Mutating an antibody Fv against a phenylacetic acid degradation-related protein

The starting design is an antibody Fv that sits across several strands and an adjoining loop of a phenylacetic acid degradation-related protein from Alicycliphilus denitrificans. All structures and binding changes described here come from a computational model, and none has been measured.

Target sequence: MDSPFLGMLGVELVELRQDWCVLELEVHPRHCNRRGTLHGGMISALLDAGCVYAAITLNDESALAGGATVMLSVNFTSEAQSGTRIRVEALVERRGRGITFCSGRLLGPEGDLIAASHCAVKVYRAPE

Starting design: VH: EVQLQQSGAELVRPGASVKLSCTASGFTFTSSYMHWVKQRPEQGLEWIGRINPSNGNTEYDPSFQGKATITADTSSNTAYLELSSLTSEDTAVYYCTRIGEGLFYILHYWGQGTSVTVSS VL: DIQMTQSPASLSASVGETVTITCRASGNIFFYLAWYQQKQGKSPQLLVYNADKLADGVPSRFSGSGSGTQYSLKINSLQPEDFGSYYCQHLDPELPRTFGGGTKLEVK

Predicted starting complex, target first:
Amino acid sequence: MDSPFLGMLGVELVELRQDWCVLELEVHPRHCNRRGTLHGGMISALLDAGCVYAAITLNDESALAGGATVMLSVNFTSEAQSGTRIRVEALVERRGRGITFCSGRLLGPEGDLIAASHCAVKVYRAPE
Amino acid sequence: EVQLQQSGAELVRPGASVKLSCTASGFTFTSSYMHWVKQRPEQGLEWIGRINPSNGNTEYDPSFQGKATITADTSSNTAYLELSSLTSEDTAVYYCTRIGEGLFYILHYWGQGTSVTVSS
Amino acid sequence: DIQMTQSPASLSASVGETVTITCRASGNIFFYLAWYQQKQGKSPQLLVYNADKLADGVPSRFSGSGSGTQYSLKINSLQPEDFGSYYCQHLDPELPRTFGGGTKLEVK
């Protein structure tokens, strides 16, 4: 994991291919709120990271592009408990001029939706 | 080690009902959904529905609503598929199946199948 | 609802040949596709998930590919144990699960 923040949290980058990103996490008490359920901020961080990774997969470049989130909207639909594995699936919906629009889903092992996001990412070429 | 053991073949009459069973071992029964799939002779696979054994919640393909009822008994680690108002179209092999470890929502473990024959 | 159209419905081939089976979706399914093998009298077995990932224990002569609405399963250098039926499945966690109609692969 090349992100110190995501590495500290134990986030695993499982797959990165054009317009697509998969992140996984085993939920640990440090990811949870005081009630023992996955923290909304942690959910938002996962969905943000997944969408940014998907957006910067410019297949016609020799290296990953840079990206910055300009908008993240998250719908929280259900809770997740400590001890479960969760998965972010993020994909590019549309590549505009400099702005890439992504969607993300945070899922339990059975595919139940924990949260969903829409994200706009400013994408720019990485320095050579 | 994960095993899904299904009940034996059924020969039933039109209009009757049948209840098939799928007994799980090698994993915590309530930690995974149980799915049911139908396969008619010389035809493809049809997803029927699934149950969450921890709370009893079910989901069905629309074509099986009113035909299939899925239940679970956590004391015996057994899921059930009940088929009602049987017709010749219900003659099929029925499989129970569940996700694989680390395979999000991907069906990997399958029971051996139960053959149901509807004849007059 | 997404409909999955699998082709061909049947295929005859010899040991050592390379075959390709296709699955077309009525709309974009991204990478939410699995392939199953079913030998005569047996339960289905997972071959490929997420369009191109081989399940554990599946020989490398199998490969999945595709994106959008068109996906393929390729079997290089057919072996005697590869004859049987093959099914694709759309496995989006929020949409109904649908199988393709199947492909019966028979020895020529």

Numbering runs sequentially along each chain rather than by an antibody convention. Binder residues carry a VH or VL label, and unlabelled residues belong to the target.

VH surrounds the target loop running from Gly108 to Leu113. VH Tyr33 and VH Arg50 engage its acidic residues, Glu110 and Asp112, while CDR-H3 lays VH Phe104 and VH Tyr105 between the loop and the neighbouring strands. VL covers the strands, with the aromatic residues of CDR-L1 around Trp20 and Leu91, CDR-L2 pairing charges with Glu15 and Arg17, and CDR-L3 meeting Arg105.

1. VL Arg97Tyr has a predicted binding outlook that is likely neutral. The arginine, in CDR-L3, only grazes Glu110, and the tyrosine does the same. Despite the acidic neighbour, the positive charge seems to contribute little from this distance. The starting design remains the running best.

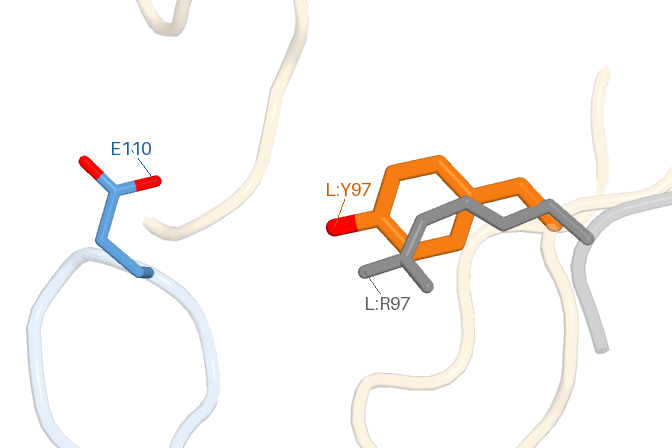
VL Arg97Tyr beside target Glu110, with the old side chain in gray, the new one in orange and the target in blue. Dashes in these pictures mark polar contacts in a single prediction; the text follows the consensus of the predictions, so the two can differ.

2. VL Phe30Val/Phe31Tyr, compared with the running best, is predicted to enhance affinity for the target. In CDR-L1, VL Phe30 rests against Leu91, whereas the smaller valine touches Trp20. VL Tyr31 keeps the phenylalanine's contacts with Arg17 and Trp20 and adds a hydroxyl, which may suit a partly polar surface. The mutations arrive together, so neither can take the credit alone. This candidate becomes the running best, and both are carried forward.

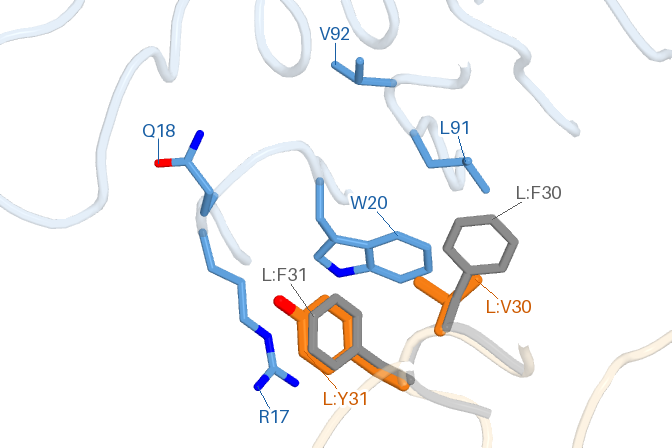
VL Phe30Val/Phe31Tyr with target Arg17, Gln18, Trp20, Leu91 and Val92.

3. With VH Gly102Arg, modelled engagement of the target persists essentially unchanged. The CDR-H3 glycine has no stable contact. Arginine reaches out to form a salt bridge with Glu12, but it also lies against the like-charged Arg85. Attraction and repulsion plausibly cancel, and the glycine stays.

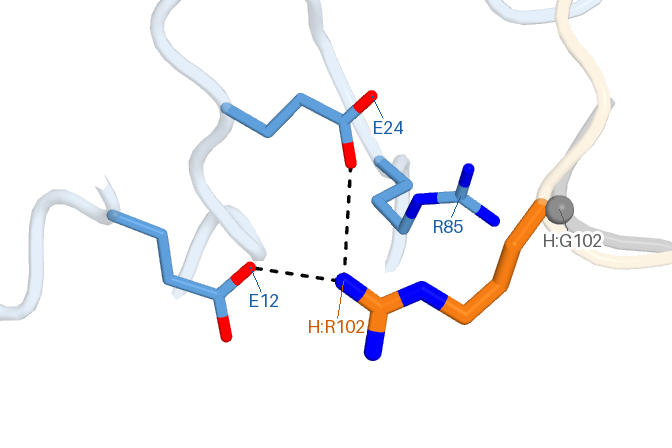
VH Gly102Arg with target Glu12, Glu24 and Arg85.

4. For VH Phe104Leu, the computed verdict is a large loss. The phenylalanine in CDR-H3 nestles among Glu24, Arg85, Ile86, Arg87, Gly108 and Pro109, bridging the strands and the loop. The model cannot place the leucine variant reliably, so its contacts are unknown. A broad, flat ring probably fills this site in a way that a smaller, branched side chain cannot, and the phenylalanine is kept.

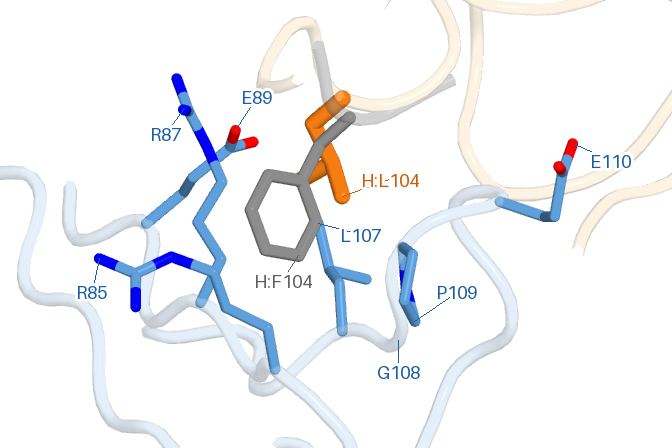
VH Phe104Leu with target Arg85, Arg87, Glu89 and the stretch from Leu107 to Glu110.

5. VH Tyr33Ala/VL Arg97Tyr greatly weakens predicted binding. In CDR-H1, alanine keeps the backbone hydrogen bond and contact with Glu110, but gives up the tyrosine's packing and hydrogen bond with Asp112. A hydrogen bond from VH Ser32 to Glu110 also goes, as does the contact of VL Pro93 with Arg105. VL Tyr97 again just brushes Glu110. Since that mutation was neutral alone, albeit in the starting design, the missing VH tyrosine is the likelier cause. Neither mutation is kept.

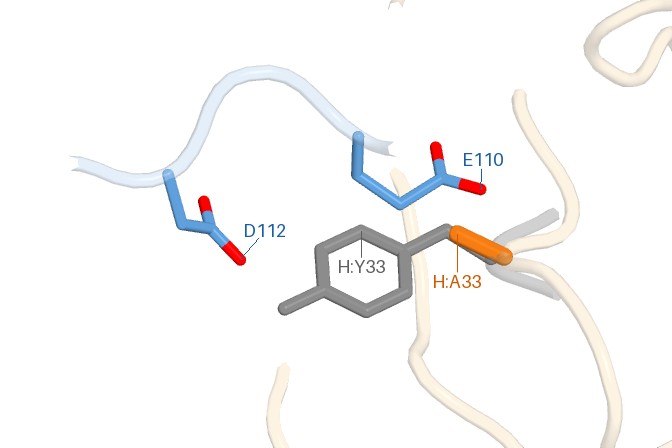
VH Tyr33Ala with target Glu110 and Asp112.

6. Once VH Ile99His is made, the binder is expected to grip the target much more loosely than the running best does. The isoleucine in CDR-H3 sits against Pro109 and Glu110. Histidine hydrogen bonds to Glu110 but leaves Pro109, and VL Tyr31 picks up a bond to the Gln18 backbone. Meanwhile, the VH Ser32 bond to Glu110 and the backbone bond between VH Tyr105 and Pro109 both disappear. The polar ring appears to unseat the target loop at a cost the new bonds cannot repay, so isoleucine stays.

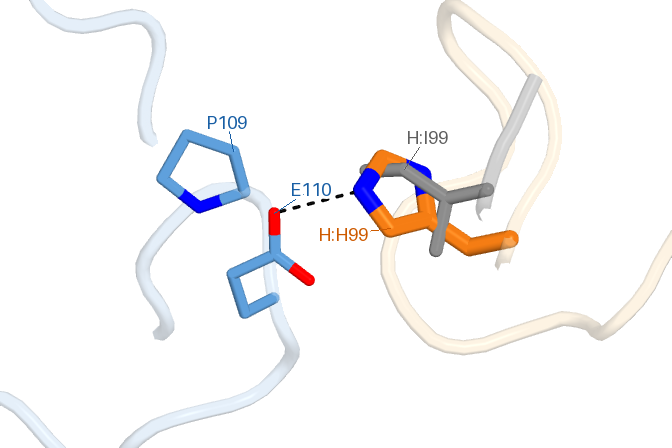
VH Ile99His with target Pro109 and Glu110.

7. The predicted outlook for VL Tyr32Met is likely neutral. This CDR-L1 tyrosine lies against Trp20 and Glu89 and hydrogen bonds to Glu89 and Arg105. Methionine retains only the Trp20 contact. Nonpolar cover for the tryptophan may be what matters here, since exposed hydrogen bonds compete with water and often add little. The running best is unchanged.

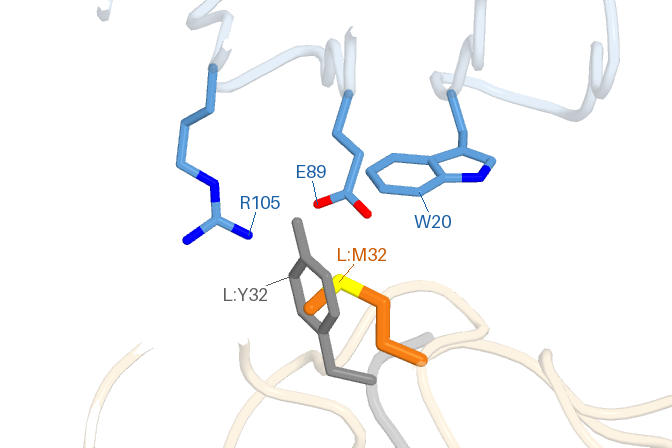
VL Tyr32Met with target Trp20, Glu89 and Arg105.

8. VH Tyr33His/Leu103Lys is predicted to reduce affinity relative to the running best. Like alanine, histidine holds on to Glu110 but loses Asp112, and the VH Ser32 hydrogen bond goes again, although VL Arg97 gains one to the Glu110 backbone. At VH position 103 in CDR-H3, leucine and lysine both merely skim Pro109. The contacts suggest that the shorter ring at VH position 33 is responsible, but the pairing leaves that unproven. Both mutations are dropped.

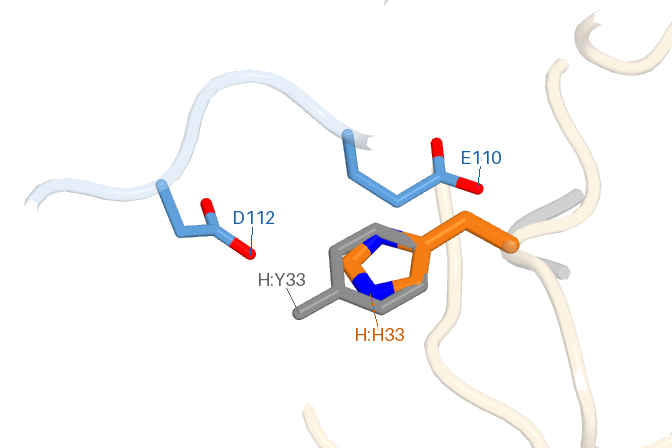
VH Tyr33His with target Glu110 and Asp112.

9. In the VL Lys53Asn/Pro93Phe variant, modelled engagement of the target wanes. Asparagine in CDR-L2 trades the lysine's salt bridge with Glu15 for a hydrogen bond and removes a positive charge from beside Arg17. Phenylalanine in CDR-L3 keeps the proline's contacts with Arg105, Leu107 and Gly111 and adds Leu113, but VL Glu94 loses its salt bridge to Arg105. Weaker charge pairing or a loop no longer shaped by proline could be responsible. The two mutations cannot be separated, and neither is retained.

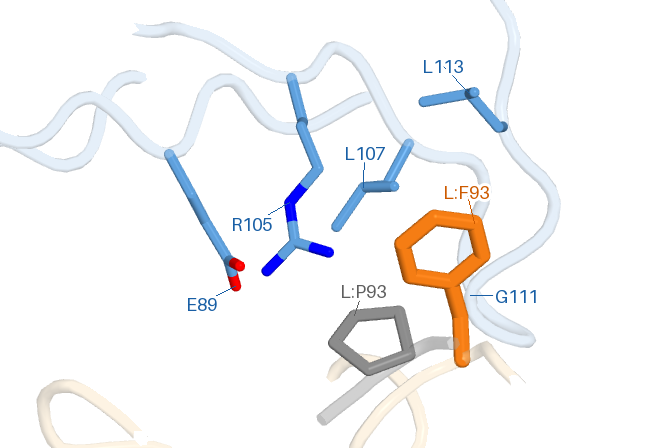
VL Pro93Phe with target Glu89, Arg105, Leu107, Gly111 and Leu113.

10. VH Tyr105Glu draws a computed verdict of a large loss. The CDR-H3 tyrosine hydrogen bonds to Glu89 and lies across Glu89, Leu107 and Gly111. Glutamate preserves the backbone bond to Pro109 and the Gly111 contact, but abandons Glu89 and Leu107 and settles against Glu110. Losing the ring and placing a carboxylate among acidic residues probably both hurt. The tyrosine stays.

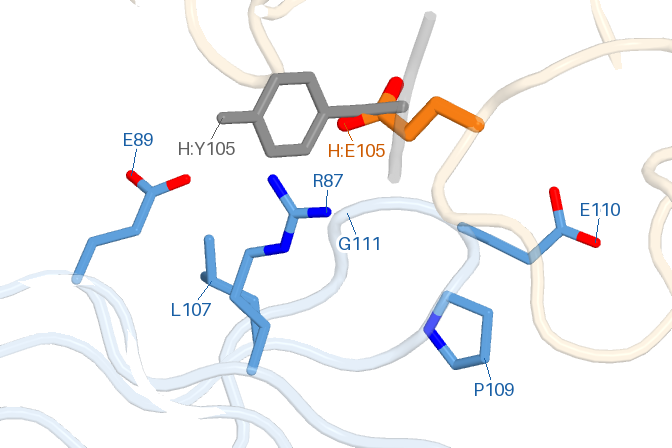
VH Tyr105Glu with target Arg87, Glu89, Leu107, Pro109, Glu110 and Gly111.

11. VL Asp52Ser leaves predicted binding about where it was. The CDR-L2 aspartate forms a salt bridge with Arg17 but sits close to the like-charged Glu15, whereas serine simply hydrogen bonds to Arg17. Its neighbours rearrange: VL Lys53 leaves Glu15 and Arg17 for the Val14 backbone, VL Asn50 bonds to Arg87, and VL Tyr31 bonds to the Gln18 backbone. Farther away, VH Tyr33 loses its packing against Asp112. The exchanges seem to balance, and the mutation is not adopted.

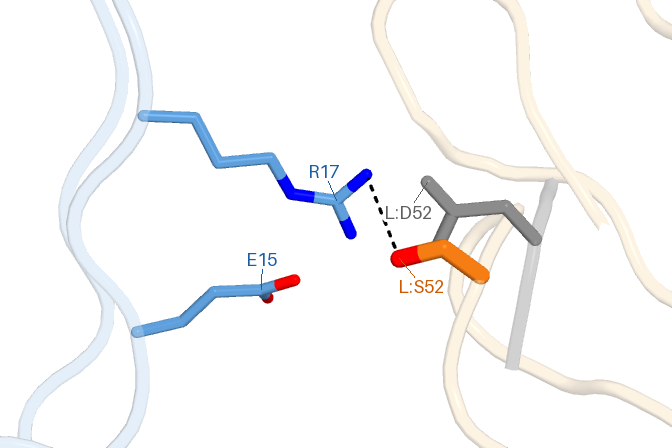
VL Asp52Ser with target Glu15 and Arg17.

12. With VL Val30Tyr in place, the binder is expected to grip the target more tightly than the running best does. Where valine touches Trp20, tyrosine extends across Asp19 and Leu91 and hydrogen bonds to the Val92 backbone. VL Tyr32 exchanges its hydrogen bond to Arg105 for one to Trp20 and gains contact with Leu91. VL Asn50 also meets Trp20, and VL Asp52 no longer crowds Glu15. The likely advantage is a ring that covers Leu91, as the original phenylalanine did, combined with a hydroxyl that anchors it to the strand. This candidate becomes the running best.

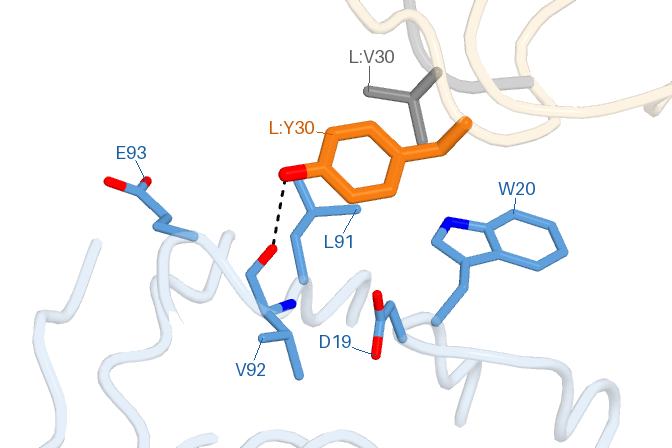
VL Val30Tyr with target Asp19, Trp20, Leu91, Val92 and Glu93.

13. For VL Glu94Ala, the predicted outlook is likely neutral. Alanine in CDR-L3 gives up the salt bridge to Arg105 and makes only slight contact there, and VL Pro93 also comes away from that arginine. VL Tyr32 switches its hydrogen bond from Trp20 back to Arg105, while VL Tyr30 replaces VL Asn50 against Trp20. The bridge looks dispensable, perhaps because VL Asp92 already pairs with Arg105. With nothing gained, the glutamate stays.

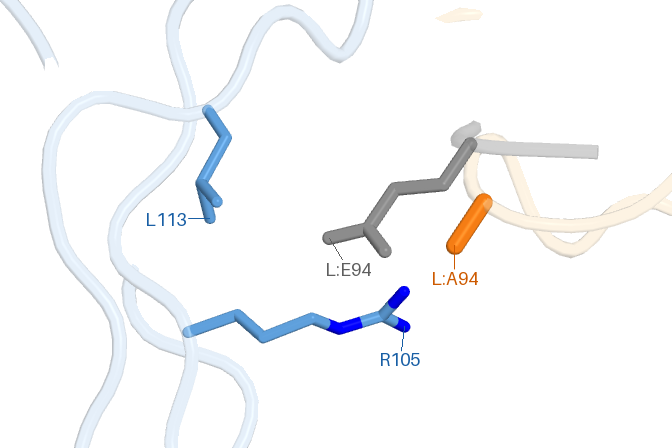
VL Glu94Ala with target Arg105 and Leu113.

14. Compared with the running best, VH Tyr33Pro is predicted to reduce affinity sharply. Proline has no backbone amide hydrogen to donate and cannot reach as far as tyrosine. The hydrogen bonds to Glu110 and Asp112 vanish, leaving a glancing contact with Glu110. The VH Ser32 bond to Glu110, the VH Arg50 salt bridge to Asp112 and the VH Tyr105 backbone bond to Pro109 go too. Gains elsewhere, including VH Phe104 against Leu107, do not compensate. The tyrosine apparently organises the hold on the whole loop, and it is retained.

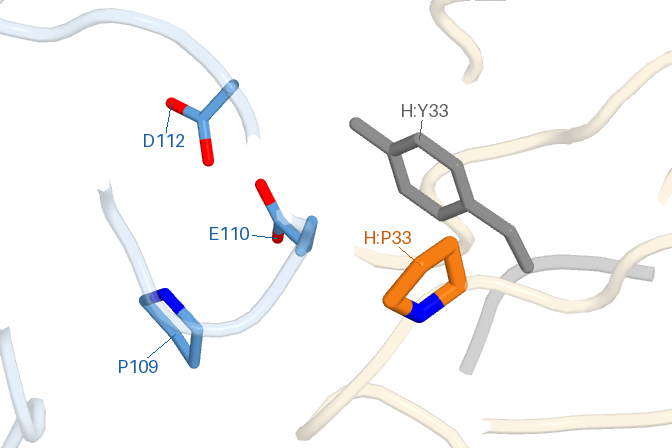
VH Tyr33Pro with target Pro109, Glu110 and Asp112.

15. Modelled engagement by the VL Tyr30Lys/Lys53Tyr variant falls steeply. VL Lys30 still touches Leu91, but loses Asp19 and the Val92 hydrogen bond and brings a positive charge near Arg105. VL Tyr53 rests against Glu15 without the lysine's salt bridge. VL Tyr32 also loses its Trp20 hydrogen bond and Leu91 contact, and VH Ser32 lets go of Glu110. Either mutation could contribute, and both are discarded.

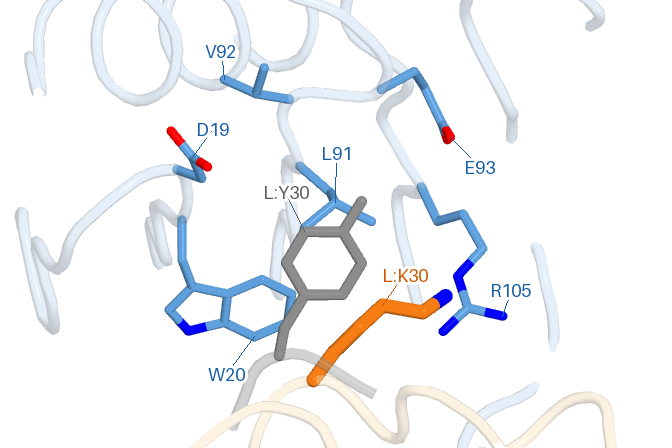
VL Tyr30Lys with target Asp19, Trp20, Leu91, Val92, Glu93 and Arg105.

16. The computed verdict on VL Tyr30Asp is a large loss. Aspartate scarcely reaches Trp20 and Leu91, and the tyrosine's contacts with Asp19 and Val92 are gone. VL Tyr32 and VL Asn50 lose the contacts they gained when that tyrosine came in, and a new hydrogen bond from VH His35 to Glu110 does not make up the difference. A short, charged side chain seems poorly matched to a nonpolar patch with Asp19 at its edge. The tyrosine stays.

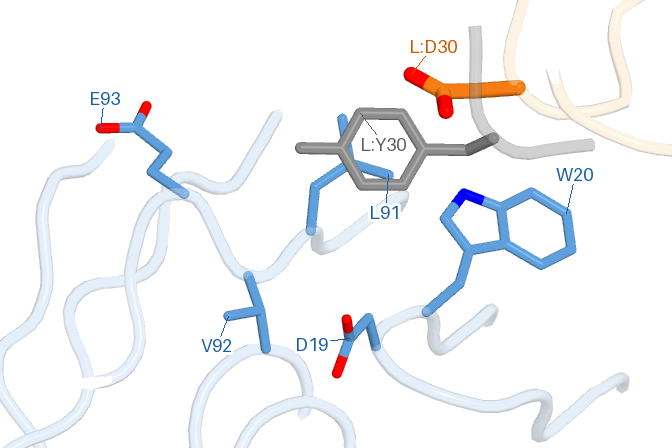
VL Tyr30Asp with target Asp19, Trp20, Leu91, Val92 and Glu93.

17. VH Arg50Ile/VL Tyr30Asp greatly weakens predicted binding. The arginine in CDR-H2 hydrogen bonds to the Glu110 backbone and forms a salt bridge with Asp112, while isoleucine makes no lasting contact. VL Asp30 again sits only loosely beside Trp20 and Leu91. Because the aspartate causes a large loss by itself, this candidate cannot tell us what the arginine is worth. Neither mutation is carried forward.

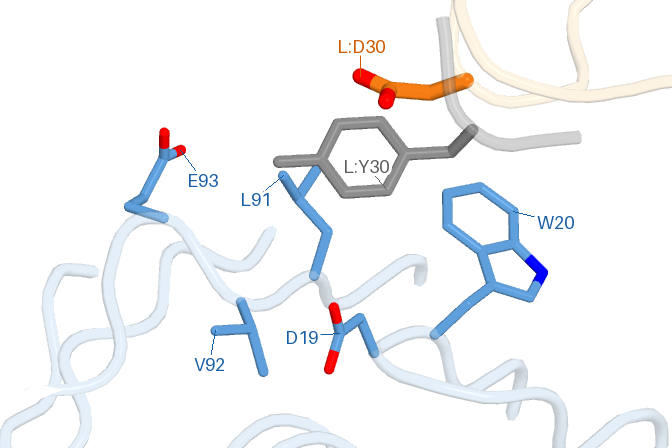
VL Tyr30Asp, as paired with VH Arg50Ile, with target Asp19, Trp20, Leu91, Val92 and Glu93.

The best design overall is candidate 12, which differs from the start by VL Phe30Tyr/Phe31Tyr. It is predicted to bind far better than the starting design, and its interface is modelled with confidence.

Final design: VH: EVQLQQSGAELVRPGASVKLSCTASGFTFTSSYMHWVKQRPEQGLEWIGRINPSNGNTEYDPSFQGKATITADTSSNTAYLELSSLTSEDTAVYYCTRIGEGLFYILHYWGQGTSVTVSS VL: DIQMTQSPASLSASVGETVTITCRASGNIYYYLAWYQQKQGKSPQLLVYNADKLADGVPSRFSGSGSGTQYSLKINSLQPEDFGSYYCQHLDPELPRTFGGGTKLEVK

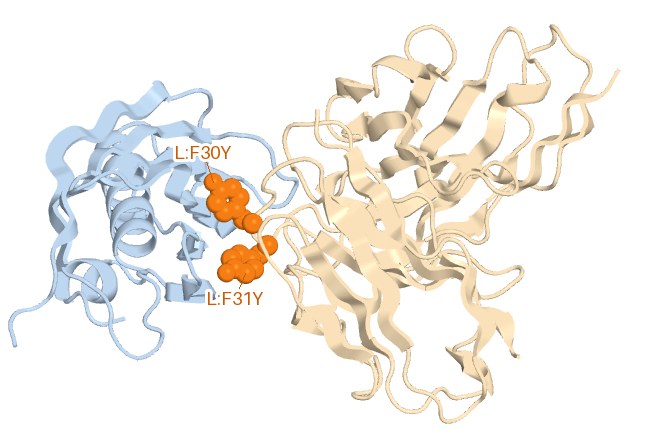
The final complex, with the target in pale blue, the binder in pale orange and the side chains that differ from the start as orange spheres.

Against this target, the predictions favor a close fit around the loop from Gly108 to Leu113. That means tyrosine at VH 33 to span Glu110 and Asp112, a nonpolar isoleucine at VH 99, phenylalanine at VH 104 between loop and strands, and tyrosine at VH 105 to cover Leu107 and bond to Glu89. VH Arg50 complements the acidic loop, though its contribution is never isolated.

On the VL side, they favor tyrosine at position 30, covering Leu91 and bonding to the Val92 backbone, with VL Tyr31 and an aromatic or nonpolar side chain at VL 32 against Trp20. VL 52, VL 94, VL 97 and VH 102 each tolerate the substitution tried, and making or breaking a peripheral salt bridge there changes little. The predictions argue against shortening VH Tyr33 or VH Phe104, putting histidine at VH 99, placing an acid at VH 105, or replacing VL Tyr30 with a charged residue, most clearly aspartate.